# A nanobody against a thermophile's uracil-DNA glycosylase

The target is the type-4 uracil-DNA glycosylase of Thermus thermophilus: MTLELLQAQAQNCTACRLMEGRTRVVFGEGNPDAKLMIVGEGPGEEEDKTGRPFVGKAGQLLNRILEAAGIPREEVYITNIVKCRPPQNRAPLPDEAKICTDKWLLKQIELIAPQIIVPLGAVAAEFFLGEKVSITKVRGKWYEWHGIKVFPMFHPAYLLRNPSRAPGSPKHLTWLDIQEVKRALDALPPKERRPVKAVSQEPLF

The starting nanobody is: QLQLVESGGGLVQAGGSMRLSCAASRNVVSFIVGWHRQAPGKQRELVAKIYGTSTDYADSVKGRFTISRDNTKNTVYLQMNSLKVEDTAVYYCAATNSVFGLGYWGQGTQVTVSS

The predicted pose of the binder on its target:
Amino acid sequence: MTLELLQAQAQNCTACRLMEGRTRVVFGEGNPDAKLMIVGEGPGEEEDKTGRPFVGKAGQLLNRILEAAGIPREEVYITNIVKCRPPQNRAPLPDEAKICTDKWLLKQIELIAPQIIVPLGAVAAEFFLGEKVSITKVRGKWYEWHGIKVFPMFHPAYLLRNPSRAPGSPKHLTWLDIQEVKRALDALPPKERRPVKAVSQEPLF
Amino acid sequence: QLQLVESGGGLVQAGGSMRLSCAASRNVVSFIVGWHRQAPGKQRELVAKIYGTSTDYADSVKGRFTISRDNTKNTVYLQMNSLKVEDTAVYYCAATNSVFGLGYWGQGTQVTVSS
Repeated sequence: MTLELLQAQAQNCTACRLMEGRTRVVFGEGNPDAKLMIVGEGPGEEEDKTGRPFVGKAGQLLNRILEAAGIPREEVYITNIVKCRPPQNRAPLPDEAKICTDKWLLKQIELIAPQIIVPLGAVAAEFFLGEKVSITKVRGKWYEWHGIKVFPMFHPAYLLRNPSRAPGSPKHLTWLDIQEVKRALDALPPKERRPVKAVSQEPLF
Repeated sequence: QLQLVESGGGLVQAGGSMRLSCAASRNVVSFIVGWHRQAPGKQRELVAKIYGTSTDYADSVKGRFTISRDNTKNTVYLQMNSLKVEDTAVYYCAATNSVFGLGYWGQGTQVTVSS
């Protein structure tokens, strides 16, 4: 099983009710051998239209945050807890999240084998920490999930609503957090390159 | 932390040309990058700035100076043509990240225009 094959399978997913309101499945994108995986809550309007994660206003802010810290977006893998846009952008329900994470996210993590996971916002953080959390209290601290380092951060949408740069503000804290992620990322050894699944080189067409 | 290092300054005769370089220690695509100058006894003034493809110039240098960038080299340039004695100053590279509002300055490079 490769990440590319898993993504192809996900495009026609009907496992939970979120398929009813989606335009496109938003599986994830980025480096399939990424050391760093970023996990948000779920697709918004622009993501649903394009099939790409984090491309709306919050996604554009995420890009700027990564660029400011010197983390190329193309070297990261970016995805969400749920892969289909919930109606009216509501938070995913617990059964929707469980179905979607069991079917897709856990397999993505297994195939990519990231060394660091950054959950963005409370919904994603709760998945990795295994309990209900206040993102304000858990952000900026290191946790462990199945041998993988976890570092929760504010969701960029929260920064859009809280634009102050003053000391202690969400933006200031995010700057400290993304710098700590960059420091940890730079301290990691190179990943061994994973072999692509050995497949026949015979052309199909 | 972002570091900025200017180079390319020196002595040039009036009417001549000179190109300044600002080498950044990492990618500055998300930054507003600019050149400032400070003549002896005067306040530091913005000369030119670039953000994405957008450029802006002080009136005193329009048509003579051109700011550009090469993102593959993490470098911003200031091409200075038709130099005047009044352009004599220490030129500083500066960068500001628009999300976090953090500013960084280089150490400066001297430009001297002789008549």

The site combines helical target residues (Leu61, Arg64, Ile65, Glu67, Ala68, Lys171, Thr174, Trp175 and Gln179) with the loop residues Gly70 and Arg165, so nonpolar and charged groups lie side by side. Numbering is sequential along each chain and follows no antibody scheme.

The structures and binding effects described here, however plausible, are computed rather than measured. Each step mutates the best design so far, called the parent, and is compared with it.

## CDR3 and CDR1 at the helical surface

The first step, S98E/V99L/L102V in CDR3, scores far above the starting nanobody and becomes the parent. The starting design cannot be placed reliably on the target, whereas the variant adopts a defined pose. Its Glu98 forms a backbone hydrogen bond and a salt bridge with target Arg165. Leu99 rests against target Leu61, Arg64 and Ile65, and Val102 meets target Trp175. Covering nonpolar surface beside a charge pair is a plausible source of the gain, but this step cannot divide the credit among the mutations.

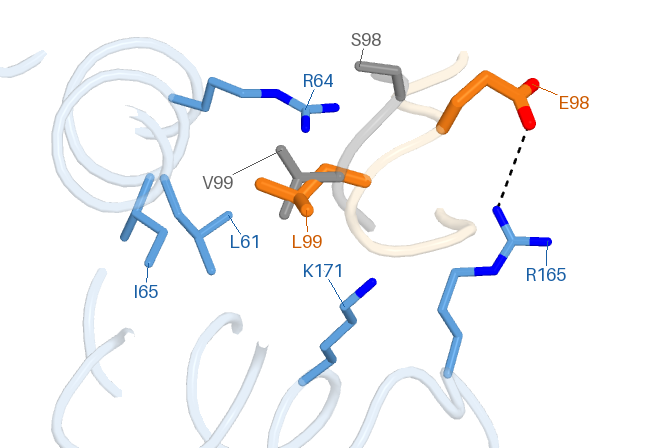
V99L and S98E, with old side chains in gray, new ones in orange, and target Leu61, Arg64, Ile65, Arg165 and Lys171 in blue. In every panel, a dashed line is a polar contact in that particular model; the discussion ignores those that don't recur across predictions.

V29R/S30Y/G101Y is predicted to be severely damaging and is dropped. In CDR1, Arg29 turns a glancing contact with target Glu67 into a salt bridge, and Tyr30 reaches target Arg64 as well as Glu67. In CDR3, Tyr101 leans on target Arg165, which glycine hardly reaches. Although further contacts appear elsewhere, binder Phe100 leaves target Thr174, and binder Tyr104 no longer lies against target Trp175. The added bulk may win contacts at the expense of the fit of CDR3.

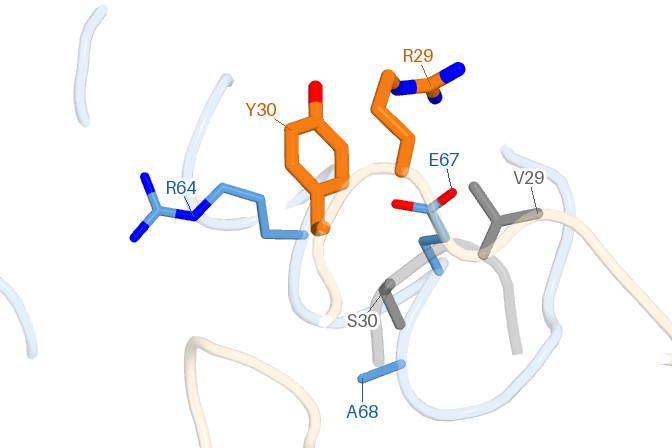
S30Y and V29R beside target Arg64, Glu67 and Ala68.

F100V, in CDR3, scores below the parent, so phenylalanine stays. Its ring spans target Ile65, Ala68, Lys171, Thr174 and Trp175, of which valine keeps only Trp175. The pose shifts: Val100 takes over from Glu98 in making a backbone hydrogen bond to target Arg165, binder Tyr51 engages target Arg64, and binder Leu99 loses target Leu61. Valine is hydrophobic too, but appears too small to bridge the helices.

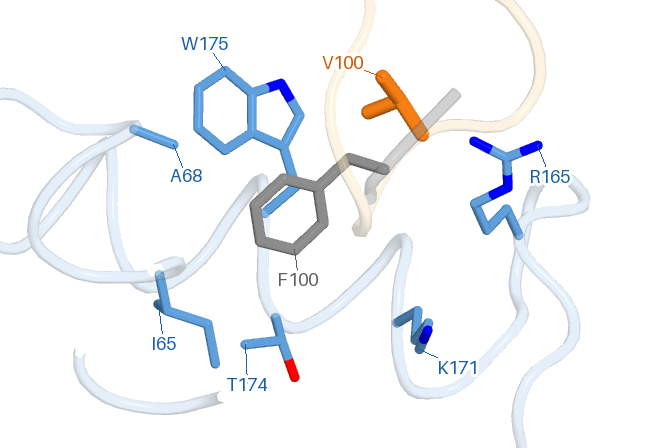
F100V among target Ile65, Ala68, Arg165, Lys171, Thr174 and Trp175.

## CDR1 beside target Glu67

Taken alone, V29R is predicted to be tolerated, without a gain, and is not kept. Where valine only grazes target Glu67, arginine lies along it and forms a salt bridge. The cost of desolvating the charges and ordering a flexible side chain may cancel the attraction. The result also suggests that the damage from V29R/S30Y/G101Y involves one or both tyrosines.

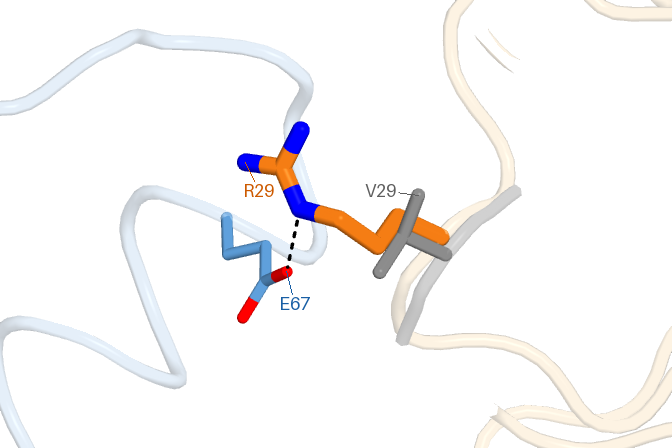
V29R next to target Glu67.

The neighboring mutation S30A is predicted to be advantageous and passes into the parent. Serine touches target Glu67, while alanine touches both Glu67 and Ala68, and binder Phe31 now reaches target Trp175. The serine hydroxyl has no evident hydrogen-bond partner on the target, so a plain methyl group probably suits this spot better.

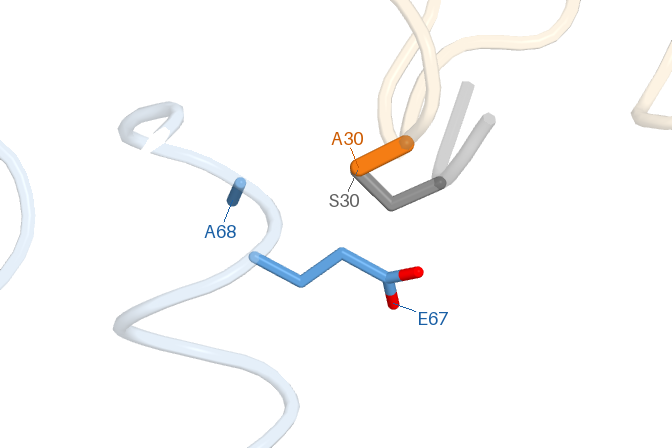
S30A with target Glu67 and Ala68.

## CDR3 across target Arg165, Leu61 and Trp175

With E98W, the design falls far below the parent, and glutamate is retained. Both residues make the backbone hydrogen bond to target Arg165, which is Glu98's only steady contact in this parent. The indole adds contact with that arginine, but binder Leu99 loses target Ile65 and binder Phe100 loses target Lys171. A large ring here seems to unseat its neighbors.

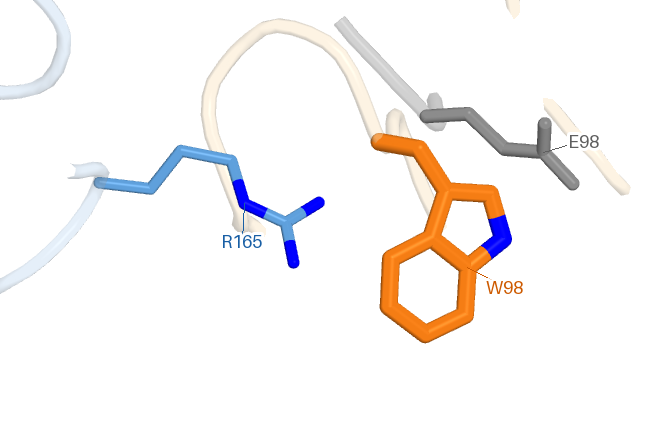
E98W beside target Arg165.

L99V, a return to the starting residue, is predicted to be damaging and is set aside. Leucine reaches target Leu61, Arg64 and Ile65, whereas the shorter valine reaches only Arg64. Target Trp175 also loses its contact with binder Phe31 and its hydrogen bond with binder Tyr104. This isolates part of the first step and suggests that leucine contributes by extending to the nonpolar patch.

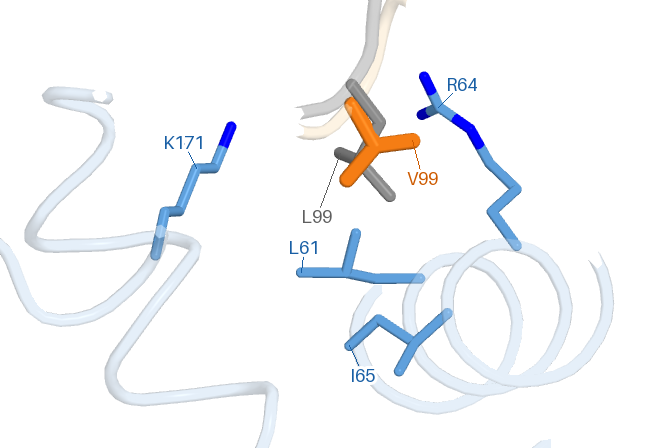
L99V with target Leu61, Arg64, Ile65 and Lys171.

Y104F scores about level with the parent, which stays unchanged. Removing the hydroxyl removes a hydrogen bond to target Trp175, but the ring remains against that residue. Binder Phe31 meanwhile trades target Trp175 for Ala68. The hydrogen bond appears to add little, perhaps because water can satisfy the same groups.

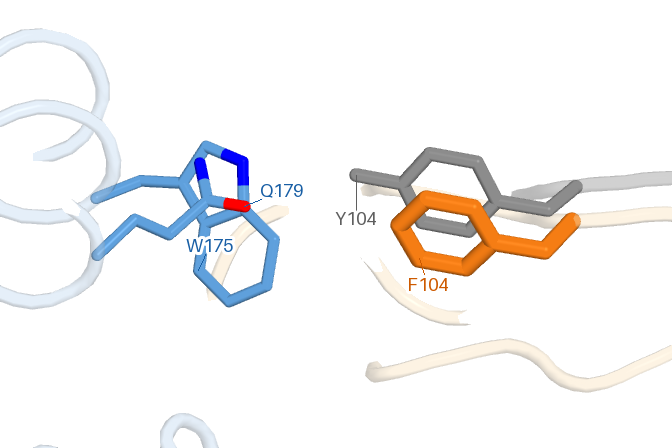
Y104F near target Trp175 and Gln179.

For L99Q/F100I/V102F, the prediction is severe damage, and the variant is discarded. The parent's residues cover the target from Leu61 and Ile65 across to Trp175, but the variant has no dependable placement, so its contacts cannot be interpreted. Polarity at 99, loss of the ring at 100 and extra bulk at 102 could each contribute.

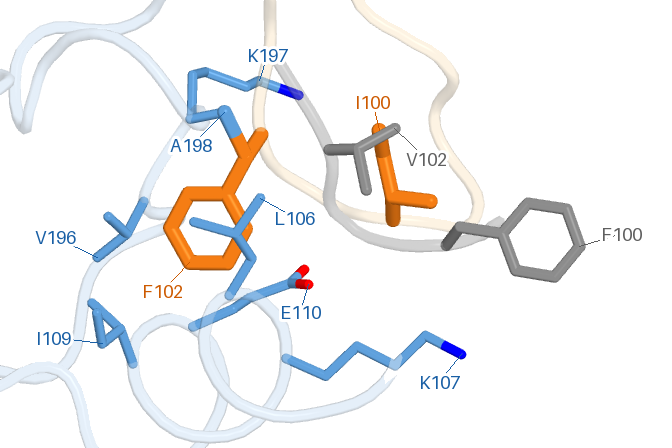
V102F and F100I, with the old binder laid onto the new pose, near target Leu106, Lys107, Ile109, Glu110, Val196, Lys197 and Ala198.

R26V/F100Q/Y104F scores far below the parent and is not carried forward. In the parent, Arg26 of CDR1 hydrogen-bonds to the backbone of target Ala68 and touches Ala69, while Phe100 and Tyr104 both meet target Trp175. The variant's pose is too uncertain for comparison. Since Y104F alone is tolerated, suspicion falls on the other mutations. Polar glutamine is an unlikely substitute for Phe100, though its effect cannot be separated from the loss of Arg26.

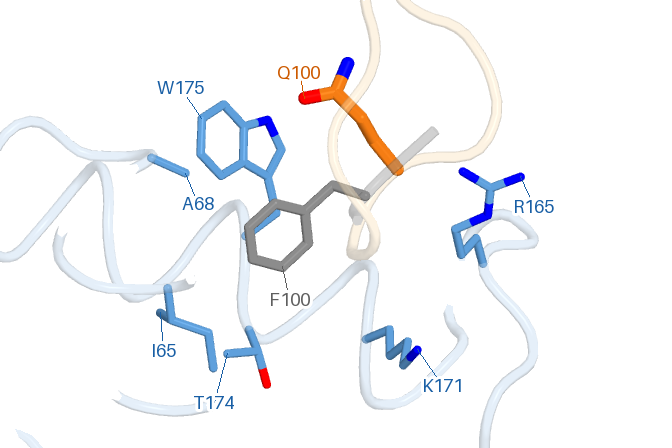
F100Q with target Ile65, Ala68, Arg165, Lys171, Thr174 and Trp175.

E98Q is predicted to be tolerated, and the parent keeps glutamate. The backbone hydrogen bond to target Arg165 survives, although target Trp175 loses its contact with binder Phe31 and its hydrogen bond with binder Tyr104. The negative charge thus seems dispensable when the side chain keeps a similar size and shape.

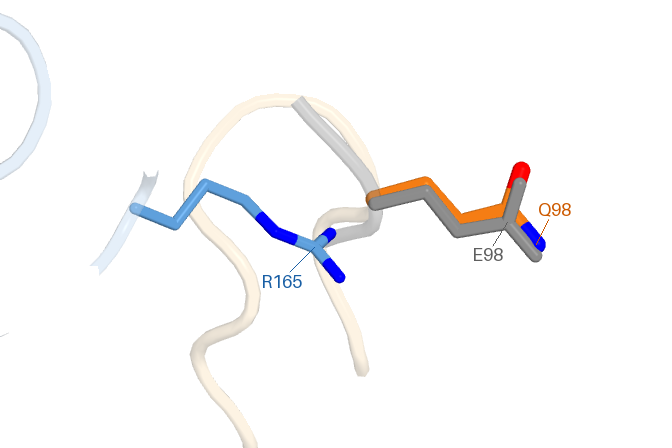
E98Q beside target Arg165.

## CDR2 and the rim of the interface

T53S leaves the prediction essentially unchanged and is not adopted. Neither threonine nor serine at this CDR2 position makes lasting contact with the target, which probably explains why the missing methyl group matters so little.

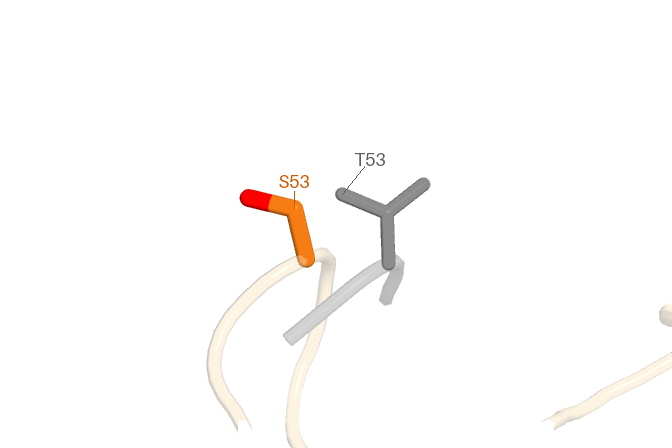
T53S, with no target residue close enough to be drawn.

G52K scores slightly above the parent and replaces it. Glycine has no stable contact with the target, whereas lysine extends from CDR2 to form a salt bridge with target Glu67. The small gain is consistent with a charge pair that must compete with water.

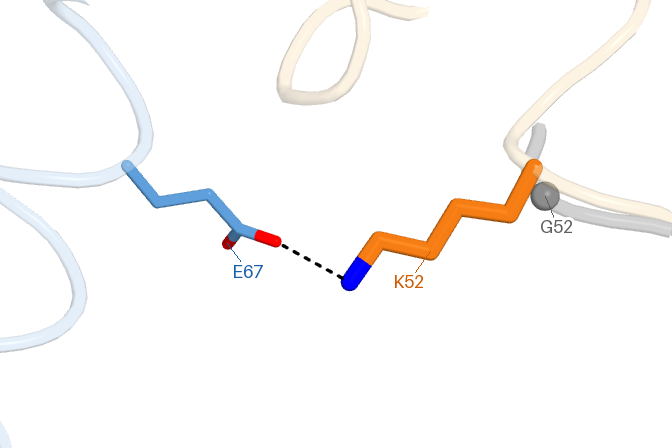
G52K with target Glu67.

V28T/Y51F/E98S is predicted to be damaging, so the parent stands. Binder positions 28 and 51 have no persistent target contact before or after, and Ser98 keeps the backbone hydrogen bond to target Arg165. Some contacts even appear elsewhere, so the contacts do not explain the loss. Serine may suit position 98 less well than glutamate or glutamine, but that mutation is not isolated here.

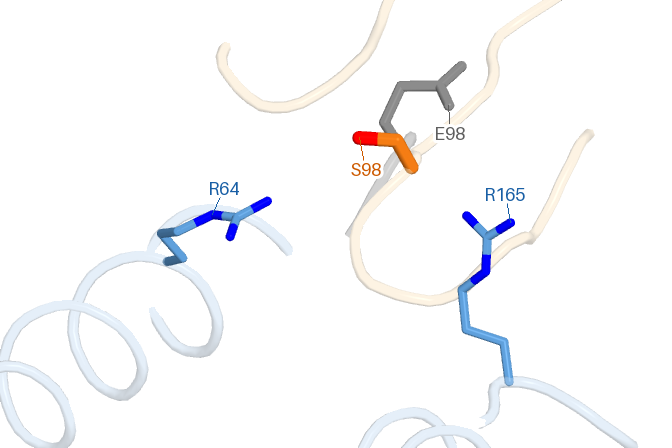
E98S near target Arg64 and Arg165.

## The interface as a whole

The best design of the series carries S30A/G52K/S98E/V99L/L102V. It scores far above the start, and its interface is predicted with moderate confidence.

Its sequence is: QLQLVESGGGLVQAGGSMRLSCAASRNVVAFIVGWHRQAPGKQRELVAKIYKTSTDYADSVKGRFTISRDNTKNTVYLQMNSLKVEDTAVYYCAATNELFGVGYWGQGTQVTVSS

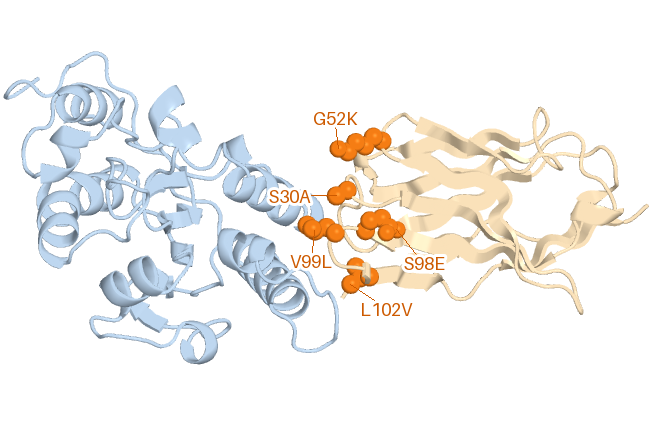
The final complex, with the target in pale blue, the binder in pale orange and the side chains that differ from the start as orange spheres.

The predictions favor a binder whose CDR3 lays a hydrophobic surface across the target helices. Leucine at 99 reaches target Leu61 and Ile65, and phenylalanine at 100 spans from target Ile65 to Trp175. Val102 and an aromatic ring at 104 also meet that tryptophan, although the valine is never tested alone and the ring needs no hydroxyl. At 98, glutamate and glutamine serve about equally beside target Arg165.

Around this core, the predictions favor a small nonpolar residue at 30 and, slightly, a lysine at 52 facing target Glu67. They disfavor shortening 99 or 100 to valine, placing tryptophan at 98, and loading 29, 30 and 101 together with large side chains. An added salt bridge or contact does not by itself improve predicted binding, and it appears a poor trade when it loosens the fit of Leu99 and Phe100.